Editing a nanobody against LYR motif-containing protein 2

The surface that this nanobody covers on LYR motif-containing protein 2, from Coemansia, is made of helices, a short connecting loop and the C-terminal tail. It mixes methionines and aromatic rings with charged and polar side chains. The structures and binding effects described here may be plausible, but all are computed and none is measured.

Target sequence: MTPTRANKGQPALSLQQFIQRGQVILMYRKYMRLTKQIPDKPSRREMREWIRGDFDRYRSESDPRRIEVLLAQASRQYKNMESGMFPIQ

Starting nanobody: QVQLQESGGGLVQPGGSLRLSCAASGFTFSSSYMYWVRQAPEKGLEWVSTISKDGSETYYKESVKGRFTVSRDNAKNTLYLQMNSLKPEDAAQYYCATFDKRPGRLPQFYRGQGTQVTVSS

In silico complex, binder last:
């Protein structure tokens, strides 16, 4: 997904914004790793496309407070999926 | 709102047959991949079968290939699992399952309450 352009007035990313960007990328990678537990290729591919679409929207969000809420929601949802989805390989 | 309700389980002798049904509501059934999963006592959840949206593609765990057949009736919002040549190792609680995608939310995994399959020796 194309990165958002710099804000008008163009200060560099704050330390908070830089850290949040890294947190979004790490959460995305956790979700992608979880999809490896889906056994059939077509449904695994569809799940990955859904996850990518959501995290592309997260990258487009510019408000650090909204990003914080989205990351908390993603973290809670990850725990529920991790514990309930195909735990034996 | 996703609701999945399994039925058709029971007690059967080794070599016998059962047909499981799963009634689905609260989502667009015909646009969703559907799964059968199972759980034996003190064991984890185990994938059994996947069926594509229109039913044209089916996938099975190796140990059930040739014995189990998954199918769906999109007009009735119902998923089926025909189980033949049942073995004691097939005894488990069987669940139908799906992923559901809502706008603004990451995908969620749902399964029903399950139906018990017992294979007596």
């Amino acid at each position: 997904m194309t990165p958002t352009r710099a804000n008008k007035g163009q200060p560099a990313l704050s330390l908070q914004q830089f850290i949040q960007r890294g947190q979004v990328i790490l959460m995305y990678r956790k979700y992608m790793r979880l999809t490896k537990q889906i056994p059939d290729k077509p449904s695994r591919r569809e799940m990955r496309e859904w996850i990518r679409g959501d995290f592309d929207r997260y990258r487009s969000e510019s408000d650090p407070r909204r990003i914080e809420v989205l990351l908390a929601q993603a973290s809670r949802q990850y725990k529920n999926m991790e514990s309930g989805m195909f735990p034996i390989q | 709102q996703v609701q999945l309700q399994e039925s058709g389980g029971g007690l059967v002798q080794p070599g016998g047959s059962l047909r499981l049904s799963c009634a689905a509501s609260g989502f667009t059934f015909s646009s969703s991949y559907m799964y059968w999963v199972r759980q034996a006592p003190e064991k984890g959840l185990e994938w059994v079968s996947t069926i594509s949206k229109d039913g044209s593609e089916t996938y099975y765990k190796e140990s059930v290939k040739g014995r189990f057949t998954v199918s769906r009736d999109n007009a009735k919002n119902t998923l089926y699992l025909q189980m033949n040549s049942l073995k004691p190792e097939d005894a488990a609680q069987y669940y139908c399952a799906t992923f559901d995608k809502r706008p603004g939310r990451l995908p969620q995994f749902y399964r029903g309450q399950g139906t018990q399959v017992t294979v007596s020796s």

Residues are numbered sequentially along each chain, not by an antibody scheme. At the outset, CDR1 and CDR2 meet the target between D40 and E46, the framework touches the loop and tail, and CDR3 lies across the helices. Each trial edits the current lead, initially this starting design.

Trial 1 is Y33→W + Y59→L. Binder Y33 rests on target P42, S43 and E46, and binder Y59 on target D40 and P42. The pair makes predicted binding much weaker and is dropped. No reliable binding arrangement emerges. The larger indole may crowd this patch, or leucine may cover it poorly, but the two effects cannot be separated.

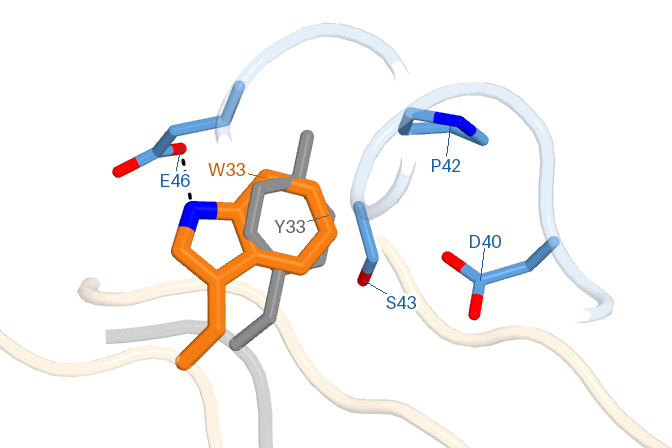
Y33→W beside target D40, P42, S43 and E46, with the old side chain gray, the new one orange and target residues blue. Each close-up shows one of several predicted models, with close polar atoms joined by dashes; the text counts only contacts that most of the models share.

Trial 2 is F109→Y, at a CDR3 ring that only grazes target G84 and F86. The edit leaves the modelled hold tighter, and the variant becomes the current lead. Y109 lies against target G84 and hydrogen-bonds to its backbone, with a further backbone hydrogen bond to target N80. The added hydroxyl probably anchors a loosely seated ring.

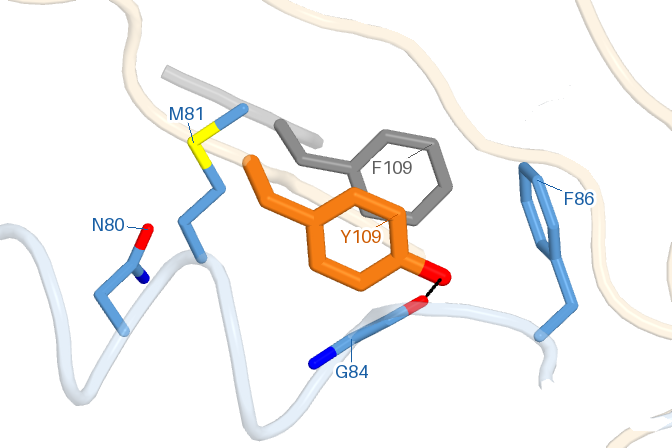
F109→Y with target N80, M81, G84 and F86.

Trial 3 is K101→F + L106→I, both in CDR3. K101 lies on target W50 and forms a salt bridge with D54, close to the like charge of R57. Binder L106 nestles among target Y31, D54, F55 and A74. The edits are predicted to yield a much looser binder and are set aside. F101 meets target E46, M47 and W50, while I106 keeps target Y31 and F55, loses A74 and makes a backbone hydrogen bond to D54. The new packing apparently fails to repay the lost salt bridge.

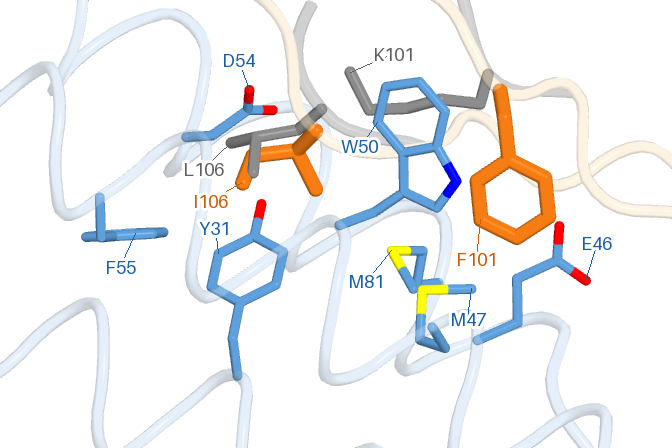
K101→F + L106→I with target Y31, E46, M47, W50, D54 and F55.

Trial 4 applies K101→F alone, again replacing the lysine that touches target W50 and D54. This makes computed binding much weaker, so the lead stands. The ring again reaches target E46, M47 and W50, but the salt bridge is gone and binder P107 loses its contact with W50. In this version of the loop, the phenylalanine edit is enough to cause a large loss.

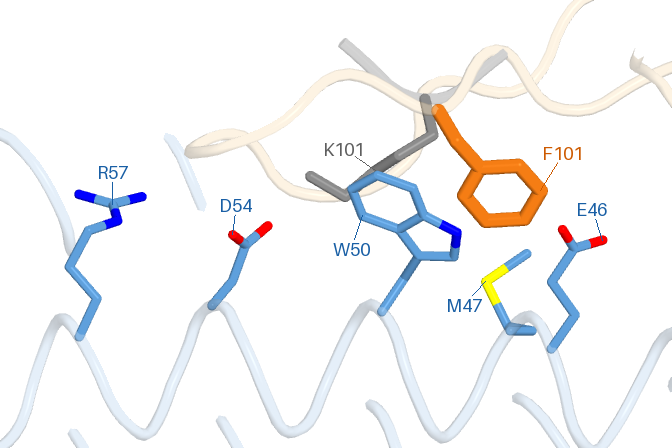
K101→F with target E46, M47, W50, D54 and R57.

Trial 5, L106→G, removes the side chain seated among target Y31, D54, F55 and A74. It leaves the predicted hold far looser, and leucine stays. Glycine offers only a backbone hydrogen bond to target D54. Binder K101 also loses its salt bridge, and binder Y35 its packing against target S43. An emptied pocket and a more flexible loop are the likely causes.

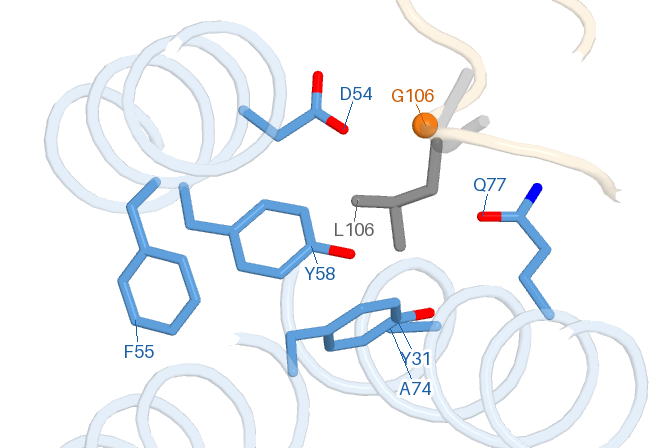
L106→G with target Y31, D54, F55 and A74.

Trial 6 is G104→Y, at a CDR3 glycine that brushes target R57. The modelled result is a binder about equivalent to the current lead, and the edit is not kept. Y104 leans on R57 and makes a backbone hydrogen bond to it. Contact with a flexible, probably exposed arginine may simply be worth little.

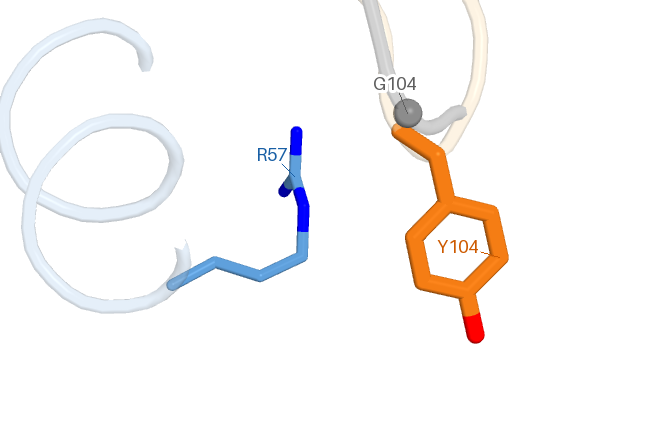
G104→Y with target R57.

Trial 7 is T58→K + K101→F + L106→I + P107→V. Binder T58, in CDR2, has no lasting target contact. K101 touches target W50 and D54, L106 occupies the pocket by target Y31 and F55, and P107 rests on target M47 and W50. Together the edits make predicted binding stronger, and all four enter the lead.

K58 still has no steady partner. F101 covers target E46, M47 and W50, and I106 contacts target Y31, D54, F55 and A74. V107 reaches target Y31 and M81 and makes a backbone hydrogen bond to D54. Binder P103 gains contact with target W50, and binder Y109 with target M81 and M85. Only the edits at 58 and 107 distinguish this variant from trial 3. Valine is the likelier explanation, since replacing proline frees a backbone NH and may let the loop settle around F101, but its effect is not isolated.

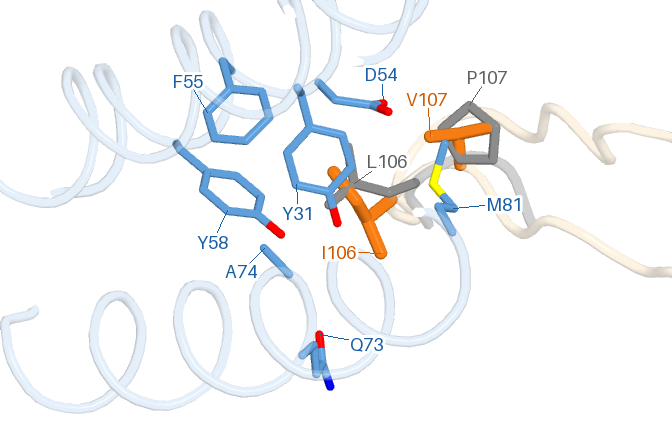
L106→I + P107→V with target Y31, D54, F55, A74 and M81.

Trial 8 is P103→L + G104→S + V107→A + Y109→F. P103 touches target W50, G104 skims target R57, V107 meets target Y31, D54 and M81, and Y109 engages target N80, M81, G84 and M85. The set leaves the expected hold far looser and is discarded. The binder cannot be placed with confidence. Trimming valine and removing the tyrosine hydroxyl are plausible causes, though any of the four edits may contribute.

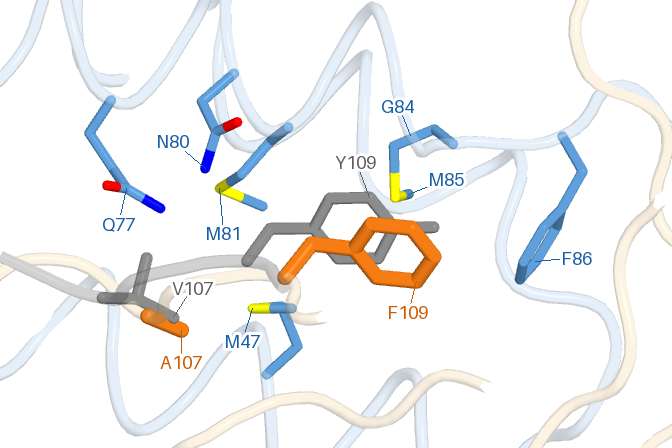
V107→A + Y109→F with target N80, M81, G84 and M85.

Trial 9 is Y33→F + T50→S + E57→D + R105→S. Y33 lies on target P42, S43 and E46, and T50 both touches and hydrogen-bonds to target D40. Binder E57 only grazes target P42, as R105 does target D54 and R57. These edits yield a much looser binder in the prediction, and none is kept. S50 retains the hydrogen bond without the packing, F33 and D57 lose target P42, and S105 stays marginal. Binder F101 also loses target E46. Several small losses may add up, even when the substitutions look mild.

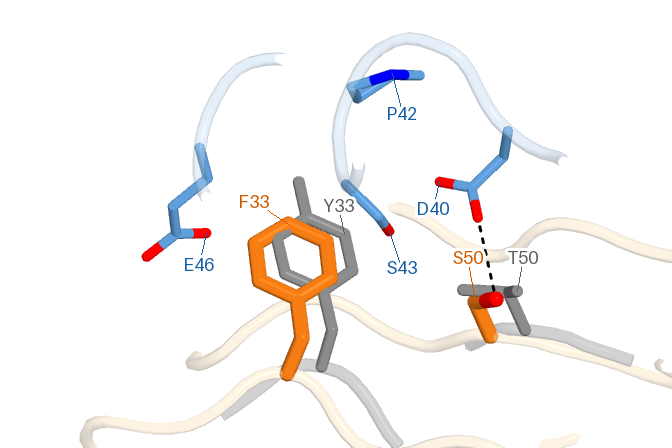
Y33→F + T50→S with target D40, P42, S43 and E46.

Trial 10, I106→L, restores leucine where isoleucine touches target Y31, D54, F55 and A74. It makes modelled binding much weaker, so isoleucine stays. Leucine reaches the same residues, but neighbouring binder V107 loses target Y31. Isoleucine branches closer to the backbone, which may support the shape of this remodelled loop.

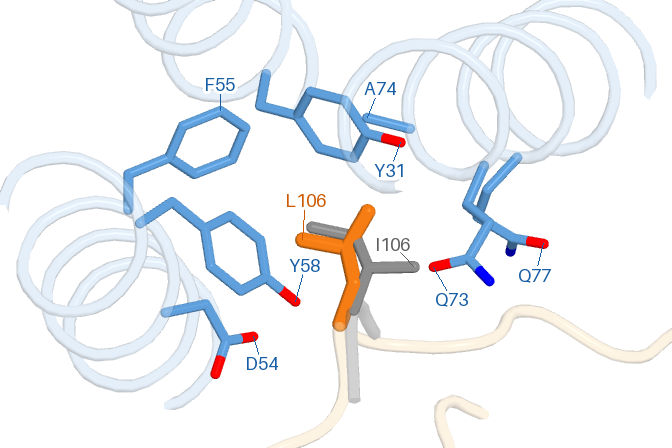
I106→L with target Y31, D54, F55 and A74.

Trial 11 is F101→Y + V107→P. F101 covers target E46, M47 and W50, while V107 contacts target Y31, M81 and D54. The pair leaves the computed hold far looser and is not adopted. Y101 keeps the same partners, but proline returns to target M47 and W50, and the backbone hydrogen bond to D54 passes to binder I106. This fits the idea that an aromatic residue at 101 pairs poorly with proline at 107, although the new hydroxyl could also carry a cost.

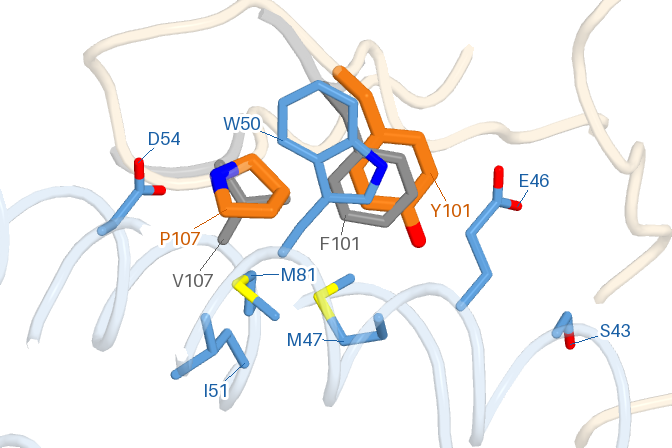
F101→Y + V107→P with target E46, M47, W50, D54 and M81.

Trial 12 is V107→A + Y109→L. Both old residues touch target M81, the valine also meeting Y31 and D54, and the tyrosine N80, G84 and M85. The edits are predicted to yield a much looser binder, and the lead is unchanged. There is no dependable model of the new contacts, but both smaller side chains would probably cover less of the nonpolar surface around M81.

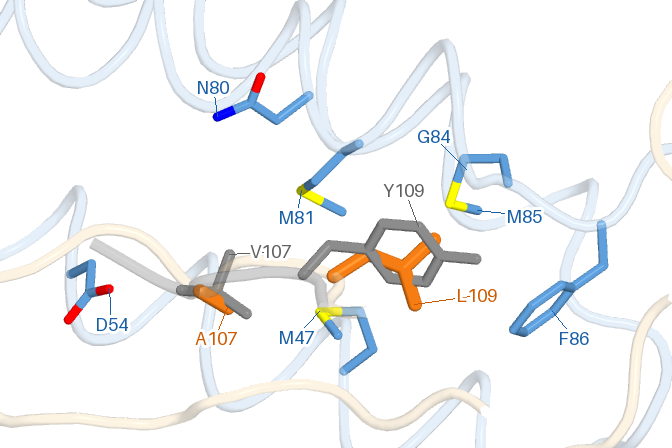
V107→A + Y109→L with target D54, N80, M81, G84 and M85.

Trial 13, Y109→D, changes only the tyrosine lying against target M81, G84 and M85. It makes predicted binding much weaker, so tyrosine is retained. The variant finds no convincing position on the target. Aspartate is presumably too short to replace the ring, and its charge would be costly to bury beside methionines.

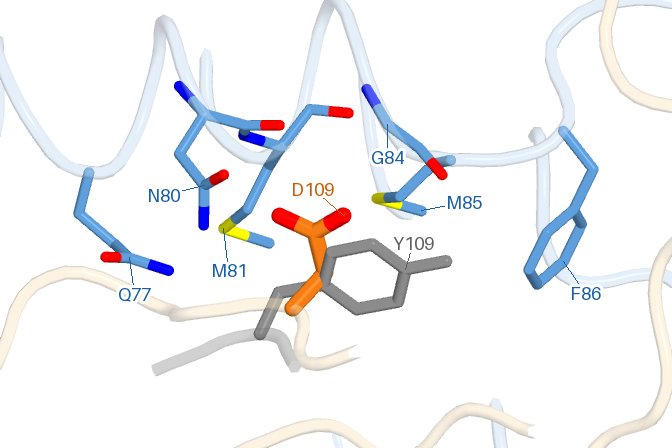
Y109→D laid onto the earlier design's pose, with target N80, M81, G84 and M85.

Trial 14 is Q108→E, at a CDR3 glutamine resting on target Q77. The edit leaves the modelled hold far looser and is dropped. Glutamate still touches Q77, so the contacts do not explain the loss. Partly shielding a new charge from water is one possible cost.

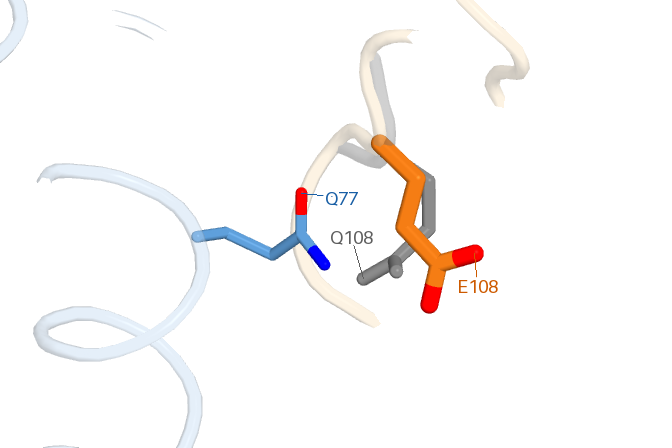
Q108→E with target Q77.

Trial 15 is S32→N + D100→E, at CDR1 and CDR3 positions with no persistent target contact. The pair is predicted to yield a tighter binder, which becomes the current lead. Neither new residue steadily touches the target. Elsewhere, binder W47 gains a backbone-to-backbone hydrogen bond with target I88, binder K61 hydrogen-bonds to the backbone of target Q89, and binder F99 reaches target F86. The benefit seems indirect, perhaps a better seating against the tail, and cannot be assigned to either edit.

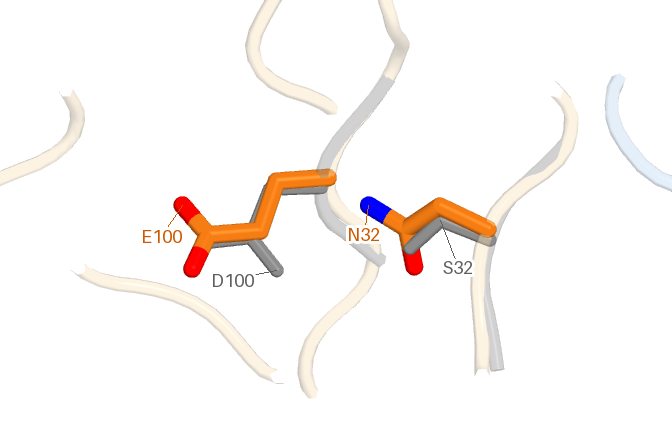
S32→N + D100→E, with no target residue near enough to draw.

Trial 16 is F99→N, at a CDR3 ring surrounded by target I38, M47, M81, M85 and F86. It makes expected binding much weaker, and phenylalanine stays. No trustworthy complex emerges, probably because a small polar amide cannot fill this hydrophobic cluster.

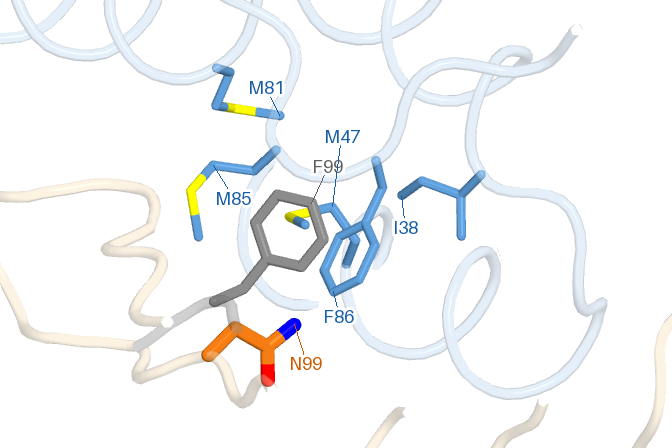
F99→N with target I38, M47, M81, M85 and F86.

The best design is the lead from trial 15, predicted to bind far more strongly than the start. It carries S32→N + T58→K + D100→E + K101→F + L106→I + P107→V + F109→Y.

Final sequence: QVQLQESGGGLVQPGGSLRLSCAASGFTFSSNYMYWVRQAPEKGLEWVSTISKDGSEKYYKESVKGRFTVSRDNAKNTLYLQMNSLKPEDAAQYYCATFEFRPGRIVQYYRGQGTQVTVSS

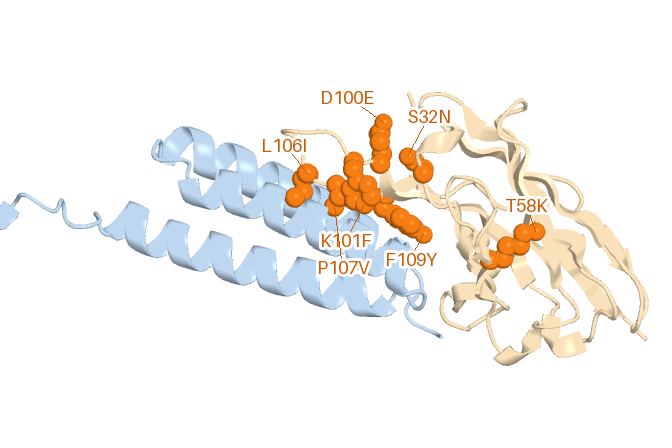
The whole final complex, with the target pale blue, the binder pale orange and side chains that differ from the start as orange spheres.

The predictions favor a binder whose CDR3 fits nonpolar side chains closely against the target's helices. On the binder, that means phenylalanine at 99 for the methionine-rich cluster, tyrosine at 109 for packing and a hydrogen bond to the backbone of target G84, and neutral glutamine at 108 beside target Q77. Binder F101, I106 and V107 are favored as a set, with the ring on target W50 and the branched side chains by target Y31. Around this core, the favored design keeps binder Y33, T50 and Y59 against the target stretch from D40 to E46, and its framework against the tail. Binder N32 and E100 appear to help indirectly as a pair.

The predictions argue against small or polar replacements at binder positions 99, 106 and 109, negative charge at 108 or 109, leucine at 106 in the remodelled loop, and an aromatic ring at 101 while proline occupies 107.